Q: An arginine on one of the target's helices sits among small and greasy side chains, offering a binder both a positive charge and a long hydrocarbon stem. The target is a putative pre-16S rRNA nuclease from Chloroflexota, possibly just one domain, and the partner is a 66-residue minibinder.

Target sequence: MSGVGRRLGIDLGDRRIGLAVAVDDAPPRGLPTMMRAERASADAARLSVICGEQRIERLVIGLPLHSDGRASAQGEKTLSWADEVARHLRLPVMFIDERYSSERAKERVGRQGGGAGGGEPGPRRRAAYRASIDQAAAELILEDEADPSLHVDPGLIRAAGEA

Starting binder: SSLFEHLYEEDEEFKSMPMSKEIMKEFIEFLKKEGKEFTAEDISEETLKEIFKLYDEFLEKRAENQ

Computed backbone of the complex, before any changes:
Amino acid sequence: MSGVGRRLGIDLGDRRIGLAVAVDDAPPRGLPTMMRAERASADAARLSVICGEQRIERLVIGLPLHSDGRASAQGEKTLSWADEVARHLRLPVMFIDERYSSERAKERVGRQGGGAGGGEPGPRRRAAYRASIDQAAAELILEDEADPSLHVDPGLIRAAGEA
Amino acid sequence: SSLFEHLYEEDEEFKSMPMSKEIMKEFIEFLKKEGKEFTAEDISEETLKEIFKLYDEFLEKRAENQ
Repeated sequence: MSGVGRRLGIDLGDRRIGLAVAVDDAPPRGLPTMMRAERASADAARLSVICGEQRIERLVIGLPLHSDGRASAQGEKTLSWADEVARHLRLPVMFIDERYSSERAKERVGRQGGGAGGGEPGPRRRAAYRASIDQAAAELILEDEADPSLHVDPGLIRAAGEA
Repeated sequence: SSLFEHLYEEDEEFKSMPMSKEIMKEFIEFLKKEGKEFTAEDISEETLKEIFKLYDEFLEKRAENQ
């Protein structure tokens, strides 16, 4: 198990960033979901506050891949974002294979509930559900760090794309 | 001060920003140096967007100095 030090788990989305922290071998703990800024440098600056307060030593970032292991369009965005963010934060990065993790996050949180009497949930309840999904995804990323078969070397992904 | 305490308690997007009391004090000083002043009566969607842009600018400068 890779349960040494303080790690920040990151589930990168287009609009939101799911976050969790793990300390040594303790279970991961979700952090408030962060909204994306207009640019990756601003995202990095926001994350620097969290990393300083949580004394983060490395980033653990989920990497969306196609079923054949090649980077998806979202995976390419994640790699580019991570390069810039890691440079600003001066923290090492571990990538975790995220091909099949989104359904696991939903199962952990459970189905989005209706209102009382089975009515449709309102906007605040839908937003809370999405934030819970983002947090659960980040927690799962940190749990999956313990499985070396899920570690992804971005150099191998990029080299394969060039061939 | 009282405006940012109000936003911290009342505005969901502002509450989602990474911030501590120490960083809030630094941001207020940054705003003074930039000649920016906001009051509770200035609260609007346009003004909040400006505050968020200034906060990101502040954080980027803060990160550069570390």

How do they meet?

A: Nothing here has been made or tested, so structures and binding effects alike are predictions. That arginine is target Arg46, which forms a salt bridge with binder Asp56. The binder's Met17, Pro18, Ile23 and Leu59 gather around it and nearby target Val49. Binder Glu60 pairs with target Arg39 and hydrogen-bonds to Ser41, while binder Glu12 pairs with target Arg124. Each mutant is built from, and compared with, the best design so far.

Q: Is E12D/P18A/K53L/E60Y predicted to strengthen or weaken binding?

A: To weaken it greatly, leaving no reliable bound arrangement. Tyrosine lacks the charge Glu60 offers target Arg39, and alanine has less surface than Pro18, which lies against target Met34, Arg46, Val49 and Ile50. Either could matter, but the simultaneous mutations cannot be separated. The starting design stays.

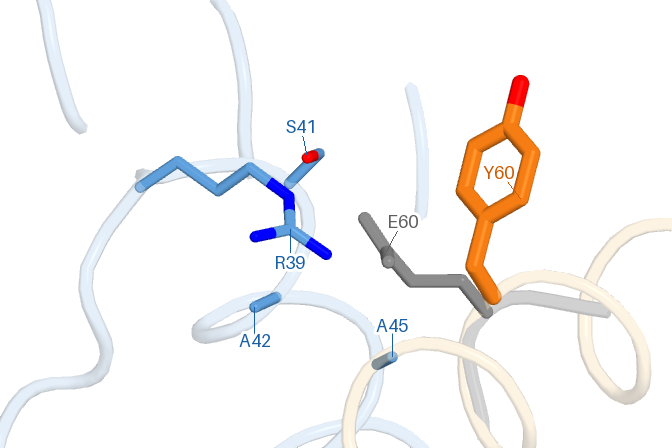
E60Y, laid onto the earlier design's pose, near target Arg39, Ser41, Ala42 and Ala45, with the old side chain gray, the new one orange and target residues blue. Dashes in these pictures mark polar contacts in a single prediction; only those that persist from model to model count as bonds in the text.

Q: In what direction, if any, would S20P move binding?

A: Upward, by prediction. In a binder loop, Ser20 only grazes target Glu53, whereas proline rests against both Glu53 and Val49. Its ring probably adds nonpolar contact and may also stiffen the loop. This becomes the best design so far.

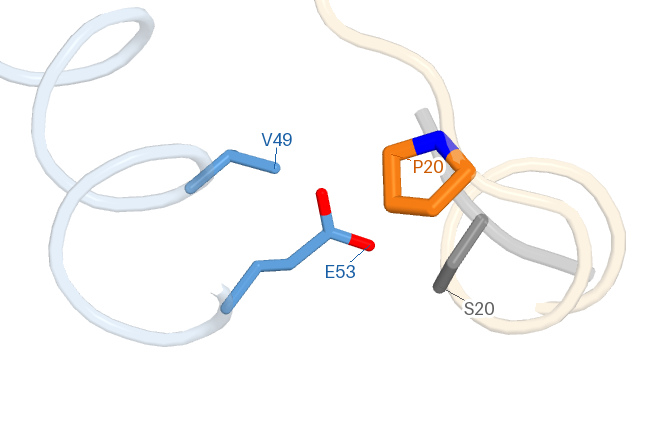
S20P beside target Val49 and Glu53.

Q: Is P20A/L59A tolerated without loss of affinity?

A: No, predicted affinity falls sharply, and the binder finds no dependable placement. The mutant removes both the proline ring and Leu59's bulk against target Ala45, Arg46 and Val49. Thinning the cover over Val49 from both sides may be too much, and neither mutation is kept.

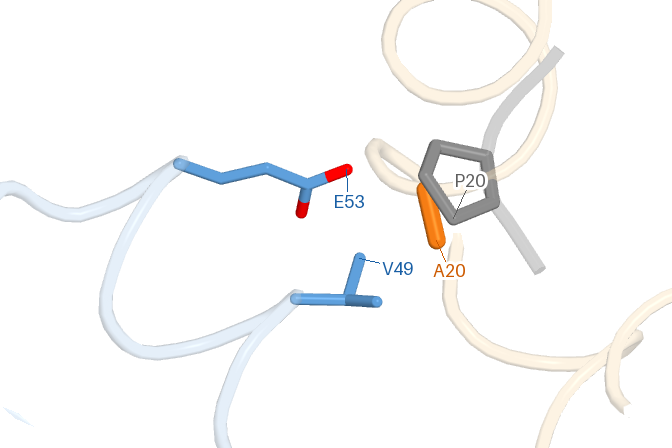
P20A beside target Val49 and Glu53.

Q: How does E60V look for binding?

A: Poor; modelled binding deteriorates. Glu60, on the binder's fourth helix, gives up its salt bridge to target Arg39 and hydrogen bond to Ser41. Valine merely brushes Ser41, Ala42 and Ala45. This spot seems to need the reach and polar tip of glutamate, which stays.

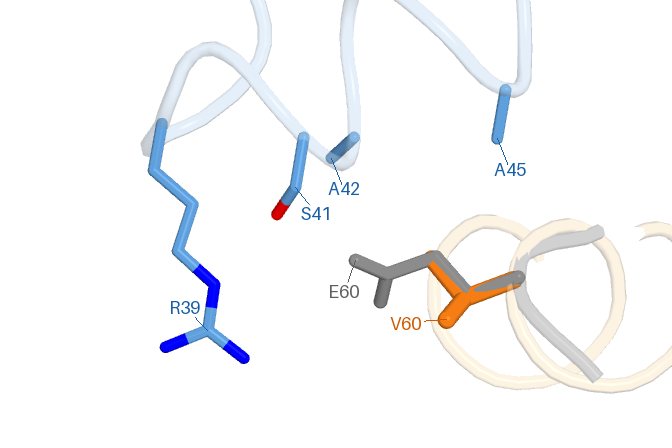
E60V with target Arg39, Ser41, Ala42 and Ala45.

Q: Does I23V/A63L make the binder stick better?

A: Yes, it improves predicted binding. Ala63 has no lasting contact, but leucine reaches from the fourth helix to target Ser48 and His88, and binder Glu60 settles against target Ser41 and Ala45. Val23 touches target Val49 less than isoleucine does. The added leucine surface is the likelier cause, though it is not isolated here. Both mutations carry forward.

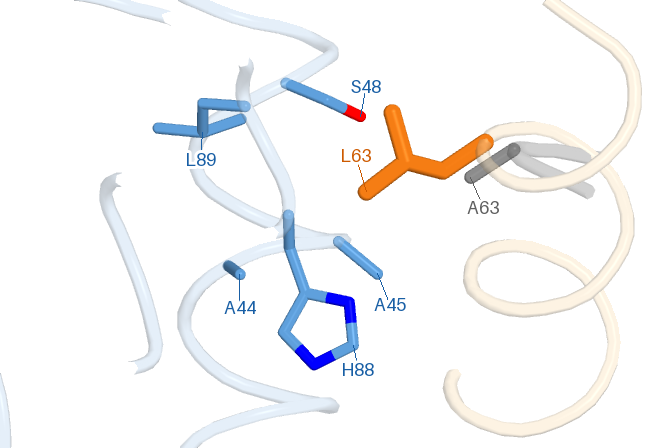
A63L among target Ala44, Ala45, Ser48, His88 and Leu89.

Q: Is L59A alone likely to make the binder stickier?

A: No, predicted binding is about unchanged. Alanine keeps contact with target Ala45 but loses Arg46 and Val49, while binder Val23 closes on Val49, perhaps compensating. That casts suspicion on P20A, or the combination, in the earlier double mutant, although that design also lacked Leu63. Leu59 is retained.

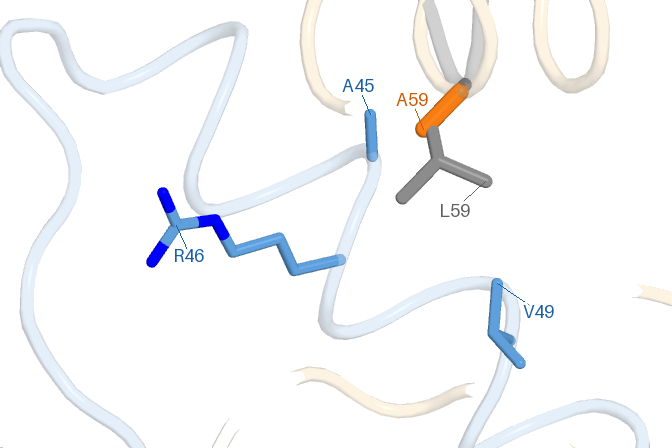
L59A with target Ala45, Arg46 and Val49.

Q: Does P20Y/E60W strengthen or weaken binding?

A: It is predicted to weaken it greatly. Tyr20 still meets target Val49 and Glu53, but Trp60 trades the salt bridge and hydrogen bond for contact with target Ser41 and His88. The binder's Met17, Asp56 and Leu63 also lose their packing with target Arg46, Ala42 and Ser48, respectively. Lost polar bonds would fit the valine result, though either bulky ring might disturb the fit. Neither is adopted.

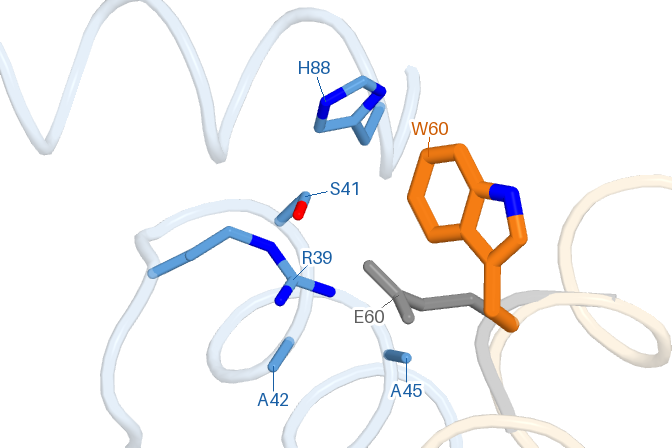
E60W with target Arg39, Ser41, Ala42, Ala45 and His88.

Q: Which way, if any, would L63M move binding?

A: Neither way; computed binding stays about level. Methionine preserves the contacts with target Ser48 and His88 and adds Ala44 and Ala45, without evident benefit. A flexible nonpolar chain apparently serves about as well as leucine, which remains.

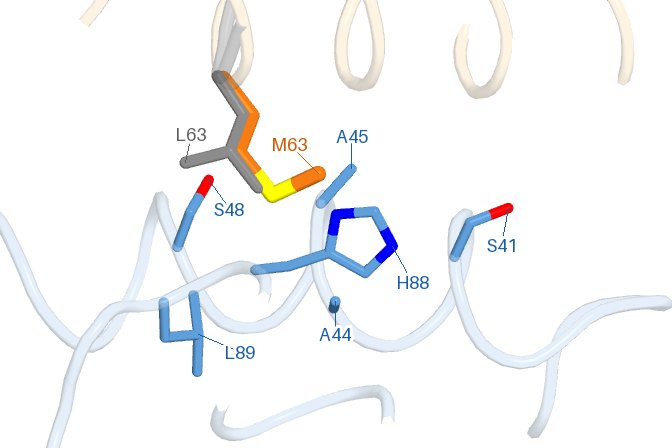
L63M among target Ser41, Ala44, Ala45, Ser48, His88 and Leu89.

Q: Is affinity preserved with E12D/P18A/D56A/Q66M?

A: No, much of the predicted affinity is lost. Asp12 still pairs with target Arg124, and Met66 skims target Arg90 as glutamine does. But Ala18 keeps only a faint touch on target Val49, and Ala56 loses the salt bridge to Arg46. Binder Met17 also leaves that arginine, and Leu63 shifts from target Ser48 to Ala44. Uncovering Arg46 is a plausible cause, and the mutant is set aside.

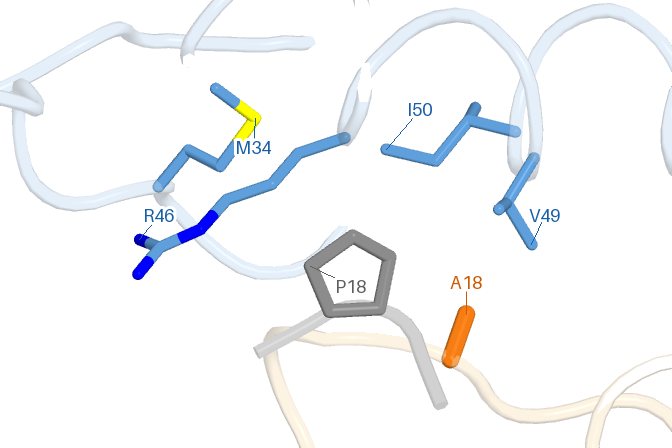
P18A with target Met34, Arg46, Val49 and Ile50.

Q: What is the outlook for S2E/Y8R/M17L/E34K?

A: Promising: predicted binding improves. Leu17 lies along target Arg46 as methionine does, and binder Glu13 gains contact with target Met35. Binder positions 2, 8 and 34 have no regular target contact before or after. The contacts do not reveal which mutation helps, and the whole set enters the best design so far.

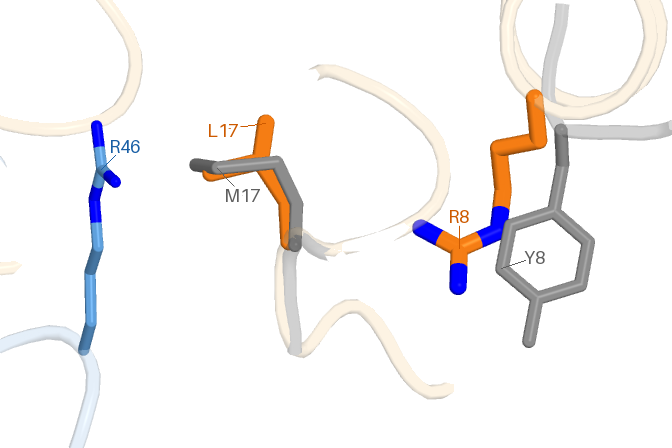
M17L and Y8R, shown with target Arg46.

Q: Does D56T/L59F help the binder hold on?

A: No, predicted binding is far worse, with no trustworthy model of the complex. Threonine cannot replace Asp56's charge pairing with target Arg46, and phenylalanine may crowd the space Leu59 fills over target Ala45 and Val49. Either could be responsible, and both are dropped.

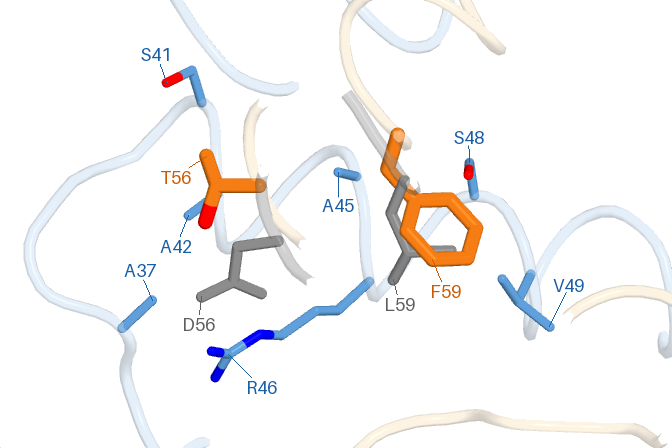
L59F and D56T with target Ala37, Ser41, Ala42, Ala45, Arg46, Ser48 and Val49.

Q: Is R62L/L63F likely to give a stickier binder?

A: No, it is predicted to be much less sticky. Leu62 loses arginine's light touch on target Val49. Phe63 keeps target Ser48 but exchanges His88 for Val49, and binder Glu60 slips off target Ala45. The rigid ring may displace the helix, though R62L could contribute. The best design so far stands.

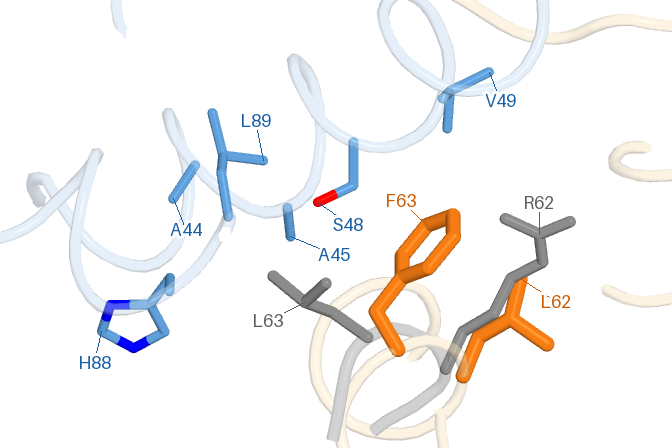
L63F and R62L with target Ala44, Ala45, Ser48, Val49, His88 and Leu89.

Q: Would L63N tighten or loosen binding?

A: It is predicted to loosen it greatly. Asparagine hydrogen-bonds to target Ser48 but gives up leucine's packing there and at His88. Binder Glu60 also loses its hydrogen bond to target Ser41 and its fit against Ser41 and Ala42. The new polar bond seems a poor substitute for nonpolar bulk, so leucine stays.

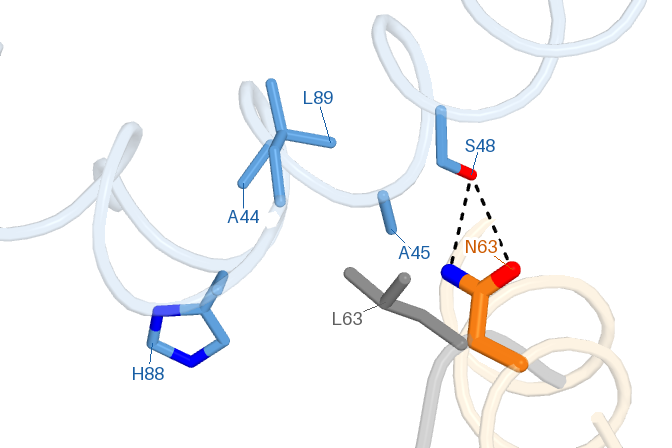
L63N among target Ala44, Ala45, Ser48, His88 and Leu89.

Q: In what direction would S16R/P18S/E60R/Q66D take binding?

A: Steeply downward in the prediction, with no convincing bound position. Arg60 brings a like charge toward target Arg39, and Ser18 removes the ring covering target Arg46, Val49 and Ile50. Before mutation, Ser16 only skirts target Thr33, Met34 and Met35, and Gln66 has a backbone hydrogen bond with target Arg90. Repulsion and lost packing are reasonable suspects, but neither is isolated. Nothing carries forward.

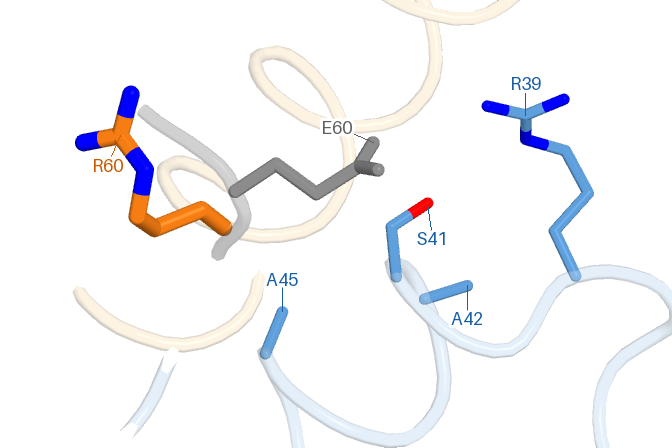
E60R with target Arg39, Ser41, Ala42 and Ala45.

Q: Can the binder take D56R/L63A without losing affinity?

A: No, expected affinity drops heavily, and how the binder would sit is uncertain. Arginine replaces the acidic partner of target Arg46 with a charge likely to repel it, while alanine cannot span the gap to target Ser48 and His88. The blame may be shared, and both are discarded.

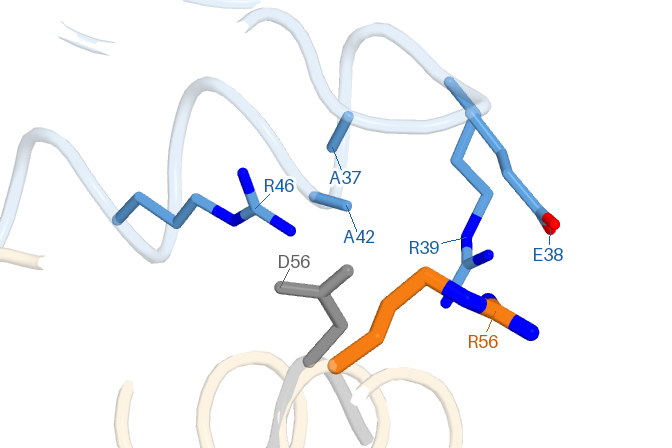
D56R, laid onto the earlier design's pose, with target Ala37, Glu38, Arg39, Ala42 and Arg46.

Q: How does L63T look?

A: Very poor; predicted binding deteriorates sharply. Threonine hardly reaches target Ser48 and misses His88, and binder Glu60 loses its packing with target Ser41, Ala42 and Ala45. As with asparagine, a shorter polar residue here appears to unsettle the neighbouring helical turn. Leu63 remains.

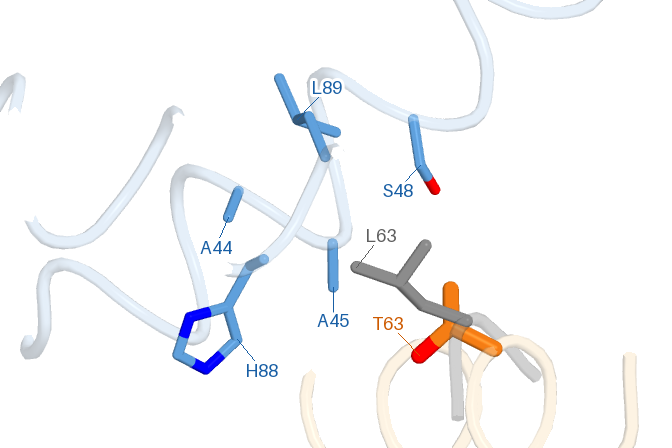
L63T among target Ala44, Ala45, Ser48, His88 and Leu89.

Q: Does L17M/V23I/K49E/L63F make the binder stick better?

A: No, it makes predicted binding far worse. Met17 keeps target Arg46, Ile23 regains target Val49, and binder position 49 stays clear of the target. Phe63 meets target Ala45, Ser48, His88 and Leu89, yet binder Glu13 loses target Met35, and Glu60 again loses target Ala45. The ring may fit badly despite its broad contact, but it never appears as a lone mutation. This mutant is not kept.

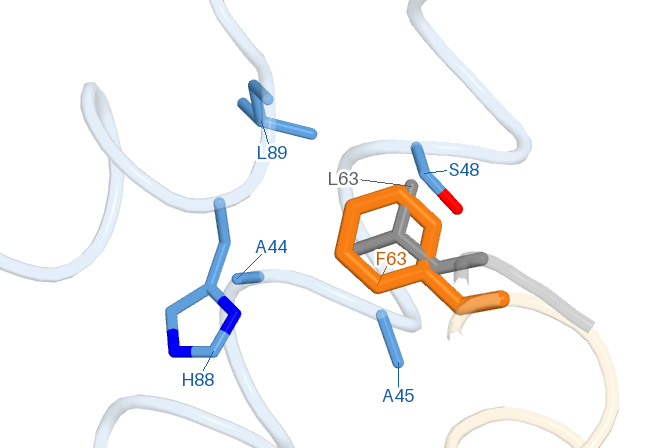
L63F among target Ala44, Ala45, Ser48, His88 and Leu89.

Q: Which design is best overall?

A: The one carrying S2E/Y8R/M17L/S20P/I23V/E34K/A63L. It is predicted to bind far better than the starting design, with a confidently modelled interface.

Final binder: SELFEHLREEDEEFKSLPMPKEVMKEFIEFLKKKGKEFTAEDISEETLKEIFKLYDEFLEKRLENQ

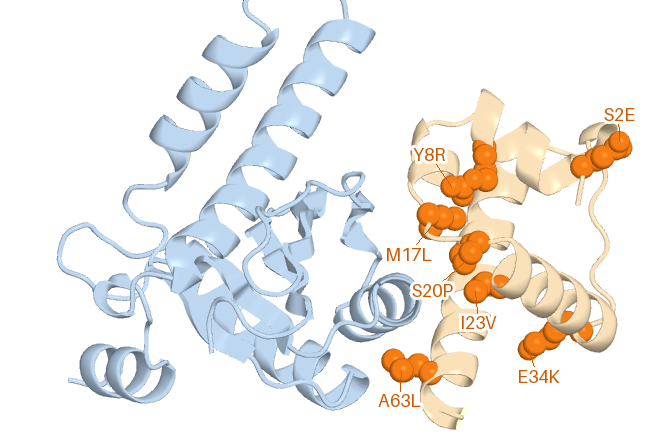
The whole final complex, with the target pale blue, the binder pale orange and side chains that differ from the start as orange spheres.

Q: What does this target want from a binder?

A: The predictions favor acidic side chains facing its arginines, with well-fitted nonpolar ones alongside. Binder Glu60 pairs with target Arg39 and bonds to Ser41. Binder Asp56 pairs with target Arg46, though its importance is inferred from combined mutations.

In the binder's loop, Leu17 and Pro18 cover target Arg46, with Pro18 extending to Val49 and Ile50, again without single mutations to confirm their worth. Proline is favored over serine at position 20, against target Val49 and Glu53. Position 63 suits leucine or methionine against target Ser48 and His88. Binder Leu59 is more forgiving, accepting alanine once Pro20 and Leu63 are present. The binder's Glu13 and Gln66 add peripheral contacts with target Met35 and Arg90.

The predictions argue against removing or reversing the charges at 56 and 60, replacing Pro18 with a smaller residue, or putting a short polar residue at 63. Aromatic rings at 20, 59, 60 and 63 also warrant caution, since every combination containing one is predicted to bind far worse.